# Substitutions in an antibody Fv directed at a phosphorelay protein

The surface covered by the antibody was a largely helical face of the phosphorelay protein from *Thalassorhabdomicrobium marinisediminis*, where acidic side chains lay among aromatic and aliphatic ones. Nothing was measured in the laboratory: all structures and effects came from computational prediction.

Target sequence: MSALAISDGLAPIRSRFLDLLDARQTAIHADLEFVFAHPERAGPALERIMADLHKIAGTSGTLGFADLGDRARRAEYAIADLLDAPSGPATPVYMLIIDVLEAALDILDPAT

Starting Fv: VH: QVQLQQSDAELVKPGASVKISCKASGYPFTMILMHWVKQKPEQGLEWIGYINPNKGTTKYNEKFKGKATLTADKSSSTAYMQLNSLTSEDSAVYFCKMGFIGYWGQGTTLTVSS VL: DIVMTQSQKFMSTSLGNRVSVTCKASQNIEYRLAWFQQKPGQSPKTLIYSASTRHSGVPDRFTGSGSGTDFTLTINNVQSEDLAEYFCQQSYTNPYTFGGGTKLEIK

Predicted complex (target, then binder):
């Protein structure tokens, strides 16, 4: 298979990324709401948050959103650590997730 | 125990403005988006928008831009929705809602009548 | 805008039966769907989010299923208190649209 030429069409890919970012930040908000309401049953919700953060991190840097990607990666790893050692403090992990959500909202609806 | 207490029903004239409040308790107010939803009989439910109470940033359904303005007061854990230039089409029950999965306020009935 | 279609406006059943309320999205929304119950004269109550996750205090007889475009809320062993309107909402993209609703009657 020959190498595909990278086209000047990154704009459609970036637009698709932003649509997906909107969807992923809403899903992360919903799962974080569940975590706050049911901390004793947070595992599956945290795993879903981690998956969305992974996808944000995986494409953000190449599309010009490296700060968002770095925040998403840090939050993803913090969740993994919390899931491995649940007796650790959860609030710092939640704050990292919230930092990603705020960065995403700033990108999706820049301050006027 | 999560509670969202909305302000009382309003009867207003066309062209006026109204500000509906939603007092939140029982959860971290600044960490969860506050949503607003319109319900008309026979027309169902419409999502108006949300506010991030921490930063005051908002996102609106395009249909409600210019009609609705969302604000929040962190010190009182209260979200507000102002509706401008009211017409009979704005007569509805309006709900605040904690996040996407969360709890709903009791609703505020708005009647716009000449 | 993503159109959420609940093709059954009205459904009638008997106590103890199993009913299924359907919701179809006009495009793939993955699992980003919630179900709400609104009893007459009351505010809505969240039943299911993320297509299949039951909200706090919701009885096991309510189950959500589906992904992509086709979603189902199943009510097993229907009780008299299940008399309500049921509607779905997508959270995939702005505007976060609702289905038209399905009114469940118990004969």
């Amino acid at each position: 298979m020959s190498a595909l030429a990278i086209s000047d069409g990154l704009a459609p890919i970036r637009s698709r990324f932003l649509d997906l970012l909107d969807a992923r930040q809403t899903a992360i908000h919903a799962d974080l709401e569940f975590v706050f309401a049911h901390p004793e049953r947070a595992g599956p919700a945290l795993e879903r948050i981690m998956a969305d953060l992974h996808k944000i991190a995986g494409t953000s840097g190449t599309l010009g959103f490296a700060d968002l990607g770095d925040r998403a990666r840090r939050a993803e790893y913090a969740i993994a650590d919390l899931l491995d050692a649940p007796s650790g403090p959860a609030t710092p992990v939640y704050m990292l997730i919230i930092d990603v959500l705020e960065a995403a909202l700033d990108i999706l609806d820049p301050a006027t | 125990q999560v509670q969202l207490q909305q302000s009382d029903a309003e009867l207003v004239k066309p062209g006026a403005s109204v500000k509906i409040s939603c007092k939140a308790s029982g959860y971290p107010f600044t960490m969860i988006l506050m949503h607003w939803v319109k319900q008309k009989p026979e027309q169902g439910l419409e999502w108006i928008g949300y506010i991030n109470p921490n930063k005051g940033t908002t996102k609106y359904n395009e249909k409600f831009k210019g009609k609705a303005t969302l604000t929040a007061d962190k010190s009182s854990s209260t979200a507000y929705m102002q509706l401008n230039s009211l017409t009979s089409e704005d007569s509805a029950v309006y709900f605040c809602k904690m996040g996407f999965i969360g709890y709903w306020g009791q609703g505020t009935t708005l009647t716009v009548s000449s | 805008d993503i159109v959420m279609t609940q093709s059954q406006k009205f459904m009638s059943t008997s106590l103890g039966n199993r009913v299924s309320v359907t919701c179809k999205a006009s495009q793939n929304i993955e699992y980003r769907l919630a179900w709400f119950q609104q009893k007459p004269g009351q505010s809505p109550k969240t039943l299911i989010y993320s297509a299949s996750t039951r909200h706090s205090g919701v009885p096991d007889r309510f189950t959500g299923s589906g992904s992509g475009t086709d979603f189902t809320l199943t009510i097993n062993n229907v009780q008299s208190e299940d008399l309500a309107e049921y509607f779905c909402q997508q959270s995939y993209t702005n505007p976060y649209t609702f289905g038209g609703g399905t009114k469940l009657e118990i004969k």

Numbering is sequential along each chain and follows no antibody scheme. Antibody residues are marked heavy or light, and the rest belong to the target. Each design was built on and compared with the best so far, called the working design.

## Heavy Gly99 to Ala

Against the starting Fv, heavy Gly99 to Ala was predicted to bind worse. This CDR-H3 glycine had only grazed target Glu33, yet the variant could not be placed reliably on the target. The loop may have lacked room for a methyl group or needed glycine's backbone freedom. Glycine was retained.

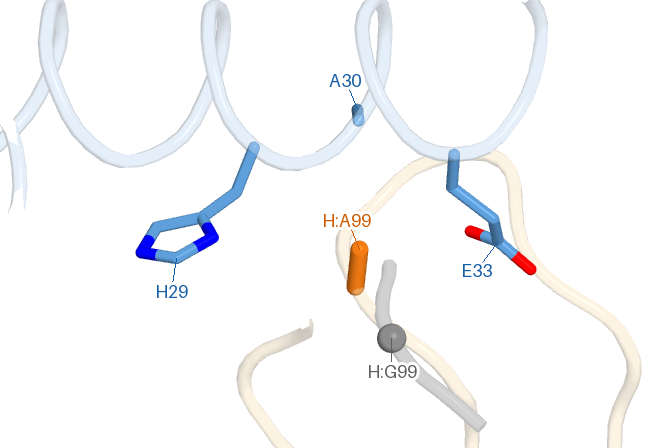
Heavy Gly99 to Ala, with the old residue gray, the new one orange, and target His29, Ala30 and Glu33 blue. Here and below, any dashes link polar atoms that lie close in one sampled model; only those that persist from model to model count as bonds in the text.

## Light Tyr92 to Met

Modelling of light Tyr92 to Met indicated unaltered binding. Both side chains rested against target Ala23 from CDR-L3, suggesting that this small nonpolar contact did not require a ring. The substitution was not kept.

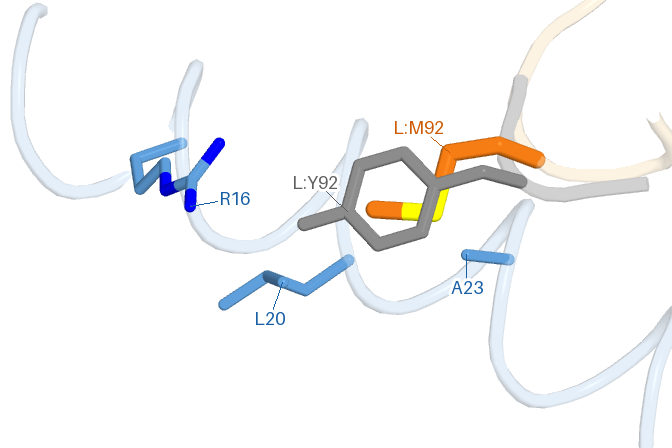
Light Tyr92 to Met beside target Arg16, Leu20 and Ala23.

## Heavy Ile32 to Thr and light Tyr31 to Trp

Carrying heavy Ile32 to Thr and light Tyr31 to Trp, the Fv was predicted to bind like the working design. In CDR-H1, the smaller threonine kept isoleucine's contact with target Phe36 but lost Glu33. In CDR-L1, tryptophan gave up tyrosine's marginal contact with Asp52. New hydrogen bonds, from the heavy Gly99 backbone to Glu33 and from light Tyr96 to Thr26, may have compensated. Neither substitution was adopted.

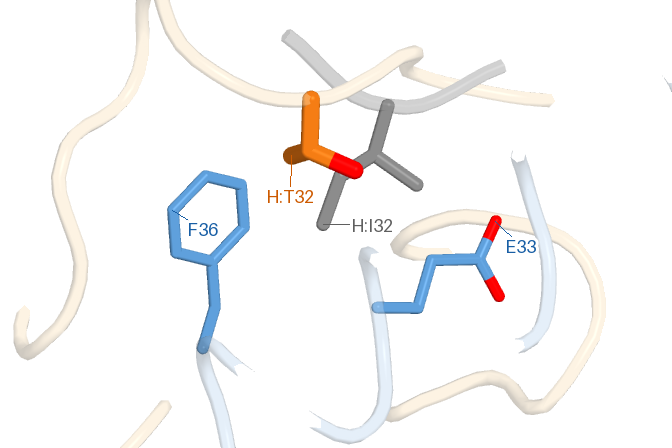
Heavy Ile32 to Thr beside target Glu33 and Phe36.

## Heavy Phe100 to Asn and light Tyr49 to Trp

Under heavy Phe100 to Asn and light Tyr49 to Trp, predicted affinity went down. The CDR-H3 phenylalanine had lain against target Thr26 and His29, its backbone hydrogen-bonded to Glu33, while the framework tyrosine met Phe34. No dependable complex emerged for the variant. Either lost nonpolar surface or crowding by tryptophan could have been responsible, and both substitutions were dropped.

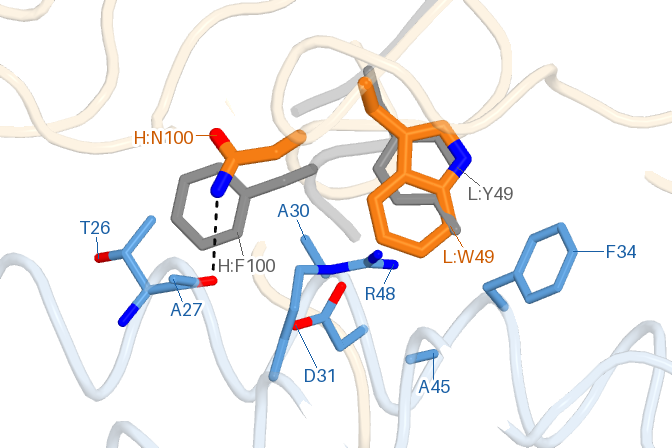
Heavy Phe100 to Asn and light Tyr49 to Trp, with target residues including Thr26, Ala30 and Phe34.

## Heavy Met31 to Leu

The computed verdict on heavy Met31 to Leu was unchanged binding. Leucine, similarly hydrophobic, reproduced this CDR-H1 residue's packing against target Phe36 and Ile98. Methionine stayed.

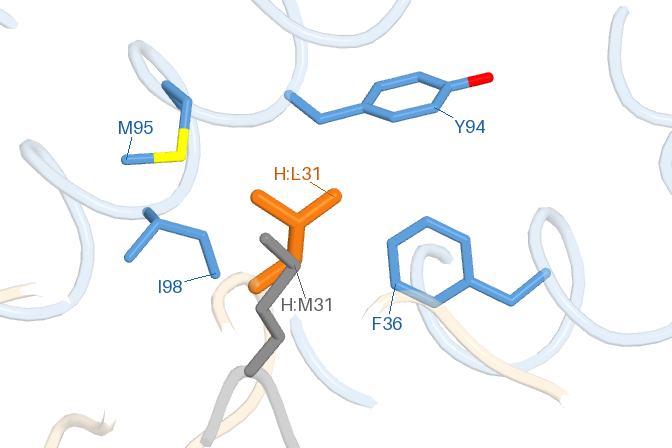
Heavy Met31 to Leu among target Phe36, Tyr94, Met95 and Ile98.

## Heavy Asn54 to Tyr and heavy Gly99 to Lys

Relative to the working design, heavy Asn54 to Tyr with heavy Gly99 to Lys was predicted to be worse. The CDR-H2 asparagine had hydrogen-bonded to target Glu102, and the glycine had skimmed Glu33. The variant's placement was too uncertain to assign contacts. The earlier alanine result made lysine a plausible cause, although replacing the asparagine may also have mattered. Neither was kept.

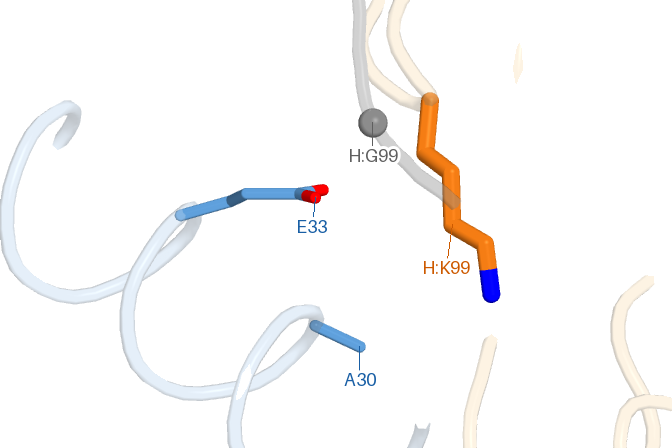
Heavy Gly99 to Lys, laid onto the earlier design's pose, near target Ala30 and Glu33.

## Heavy Phe100 to Leu and heavy Ile101 to Pro

For heavy Phe100 to Leu with heavy Ile101 to Pro, the model returned impaired binding. The original CDR-H3 pair had covered target Thr26, His29, Ala30, Glu33 and Phe34, and both backbones had hydrogen-bonded to Glu33. The variant had no trustworthy pose. Proline lacks an amide hydrogen and leucine offers less surface than phenylalanine, so either could have disturbed this arrangement. Both were set aside.

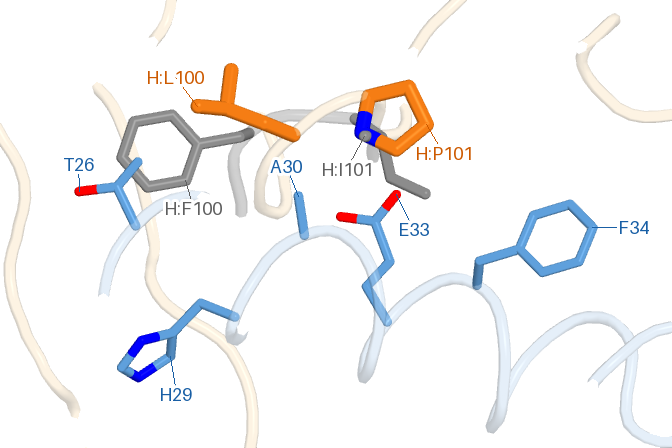
Heavy Phe100 to Leu and heavy Ile101 to Pro along target Thr26, His29, Ala30, Glu33 and Phe34.

## Light Asn94 to Ser

With light Asn94 to Ser, the Fv was expected to bind better than the working design. Asparagine in CDR-L3 had scarcely reached target Asp22, whereas serine hydrogen-bonded to it, perhaps because a short hydroxyl side chain fitted the carboxylate more easily. The pose shifted, adding hydrogen bonds from light Thr93 to Asp22 and light Tyr96 to Thr26. Heavy Phe100 gained packing against Glu33, while heavy Ile101 left Ala30. This became the working design.

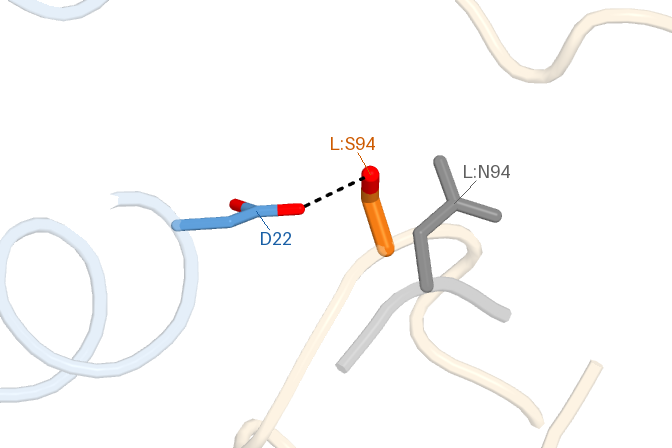
Light Asn94 to Ser beside target Asp22.

## Heavy Met31 to Ile and light Ser91 to Tyr

Under heavy Met31 to Ile and light Ser91 to Tyr, modelled affinity rose sharply. Isoleucine retained target Phe36 and Ile98 and exchanged Met95 for Leu32. In CDR-L3, where serine had merely brushed Thr26, tyrosine packed against Ala30, plausibly filling space above that small residue. The gain came despite a lost salt bridge between heavy Lys59 and Asp22. The two contributions could not be separated, and both substitutions were carried forward.

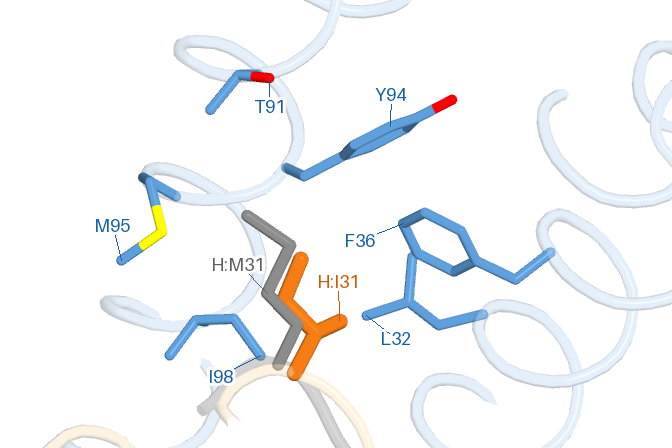
Heavy Met31 to Ile, with target residues including Leu32, Phe36, Met95 and Ile98.

## Heavy Ile31 to Met and heavy Thr57 to Gly

The predicted verdict on heavy Ile31 to Met with heavy Thr57 to Gly was improved binding. The restored methionine kept target Phe36 and traded Leu32 and Ile98 for Met95. In CDR-H2, threonine's packing against Glu102 gave way to a faint contact between glycine and Leu105. Heavy Phe100 also lost its packing against Glu33, and light Tyr49 its hydrogen bond to His38. These changes, mostly losses, did not explain the improvement. Both substitutions entered the working design.

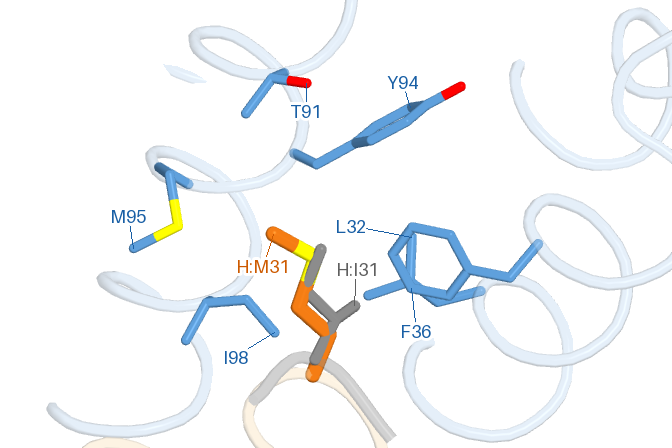
Heavy Ile31 to Met, with target residues including Leu32, Phe36, Met95 and Ile98.

## Heavy Gly102 to Pro

Compared with the working design, heavy Gly102 to Pro was computed to be equivalent. Glycine had lain at the fringe of target Glu33, and proline made no persistent contact. Although heavy Ile101 stopped packing against Glu33, this end of CDR-H3 appeared to tolerate a rigid residue. Glycine remained.

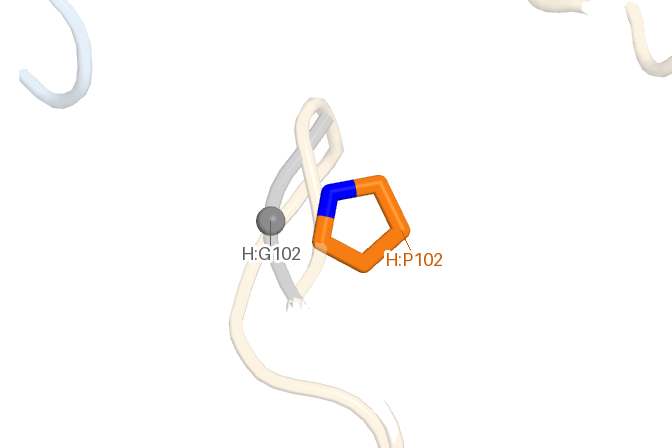
Heavy Gly102 to Pro, with no target residue near enough to be drawn.

## Light Thr93 to Ser

The model reported unaltered binding for light Thr93 to Ser. Threonine in CDR-L3 had rested on target Asp22 and Ala23, while serine, a methyl group smaller, only grazed Asp22. That packing apparently contributed little, and the working design stood.

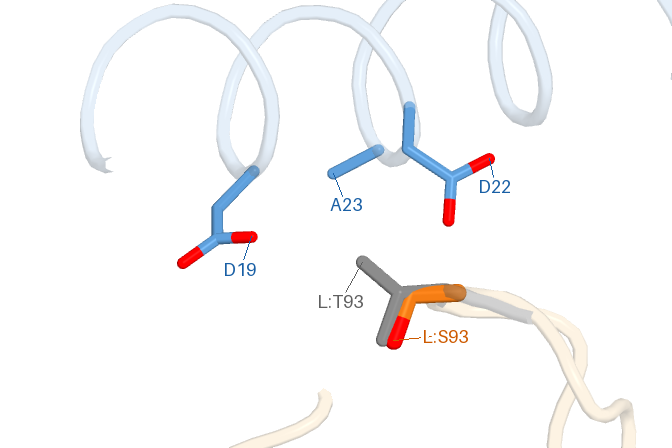
Light Thr93 to Ser near target Asp19, Asp22 and Ala23.

## Light Tyr49 to Phe and light Ser94 to Gly

Carrying light Tyr49 to Phe and light Ser94 to Gly, the Fv was predicted to bind much as before. Phenylalanine settled against target Phe34, which tyrosine had by then hardly touched. Glycine kept the backbone hydrogen bond to Asp22 but lost the side-chain one. Elsewhere, heavy Lys59 exchanged packing against Leu105 for a salt bridge to Asp22, light Tyr91 gained Thr26, and heavy Phe100 lost Ala30. Gains and losses may have cancelled, and neither substitution was kept.

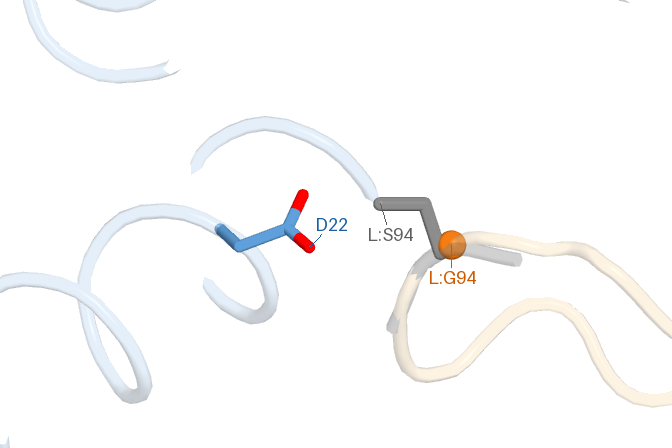
Light Ser94 to Gly beside target Asp22.

## Heavy Asn52 to Phe and light Glu30 to Asp

Under heavy Asn52 to Phe and light Glu30 to Asp, predicted affinity went up. The CDR-H2 asparagine had made only glancing contact with target His29 and Glu102, whereas phenylalanine packed against both and against Ile98 and Leu101. Heavy Met31 regained Ile98, although heavy Lys55 lost a salt bridge to Glu102 and heavy Lys59 left Leu105. Neither acidic residue in CDR-L1 engaged the target steadily, so the new packing offered a plausible but unisolated explanation. Both substitutions were carried forward.

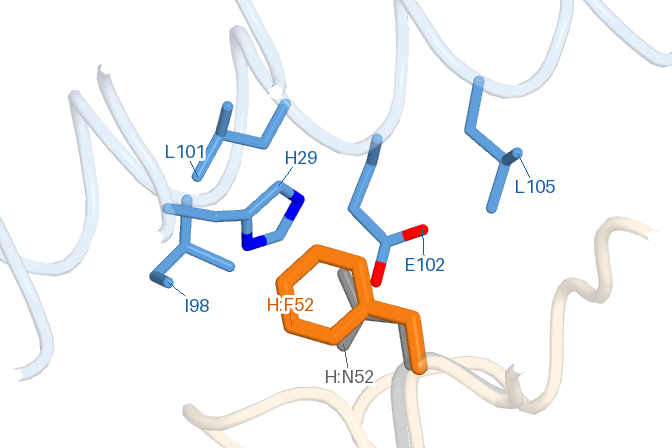
Heavy Asn52 to Phe among target His29, Ile98, Leu101, Glu102 and Leu105.

## Light Asp30 to Glu and light Tyr31 to Asp

The computed verdict on light Asp30 to Glu with light Tyr31 to Asp was unchanged binding. Light position 30 remained free of lasting contacts, and light position 31 lost only a slight contact with target Arg48. Restoring glutamate at no apparent cost pointed to heavy Phe52 as the likelier source of the preceding gain. Neither substitution was adopted.

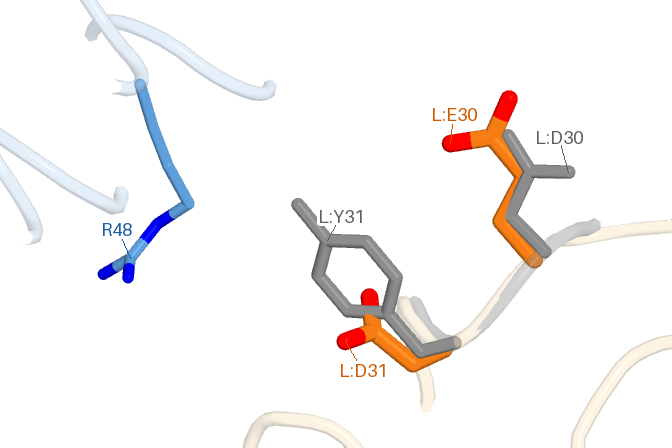
Light Asp30 to Glu and light Tyr31 to Asp, shown with target Arg48.

## The resulting design

The best design combined heavy Asn52 to Phe, heavy Thr57 to Gly, light Glu30 to Asp, light Ser91 to Tyr and light Asn94 to Ser. It was predicted to bind far better than the starting Fv, through a confidently modelled interface.

Its sequence: VH: QVQLQQSDAELVKPGASVKISCKASGYPFTMILMHWVKQKPEQGLEWIGYIFPNKGGTKYNEKFKGKATLTADKSSSTAYMQLNSLTSEDSAVYFCKMGFIGYWGQGTTLTVSS VL: DIVMTQSQKFMSTSLGNRVSVTCKASQNIDYRLAWFQQKPGQSPKTLIYSASTRHSGVPDRFTGSGSGTDFTLTINNVQSEDLAEYFCQQYYTSPYTFGGGTKLEIK

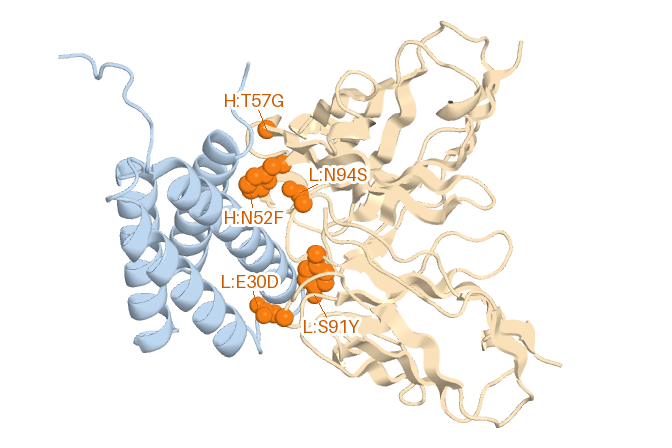
The whole final complex, with the target pale blue, the Fv pale orange and side chains differing from the start as orange spheres.

## What the predictions favored

At the center, the predictions favored glycine at heavy 99, followed by the large hydrophobic heavy Phe100 and heavy Ile101, whose backbones hydrogen-bonded to target Glu33. Beside them, they favored an aromatic ring at heavy 52 against His29, Ile98 and Leu101, and accepted methionine, leucine or isoleucine at heavy 31 against Phe36. On the light chain, serine at position 94, bonded to Asp22, gave the only gain traced to a lone substitution, although glycine's tolerance in a paired design suggested that small size mattered. Light Tyr91 over Thr26 and Ala30, and heavy Gly57, each belonged to a favorable pair.

Substitutions at light 30, 31, 92 and 93 and at heavy 102 appeared to offer little. The predictions argued against adding a side chain at heavy 99 and, on the evidence of paired substitutions only, against shrinking heavy Phe100 or placing proline at heavy 101.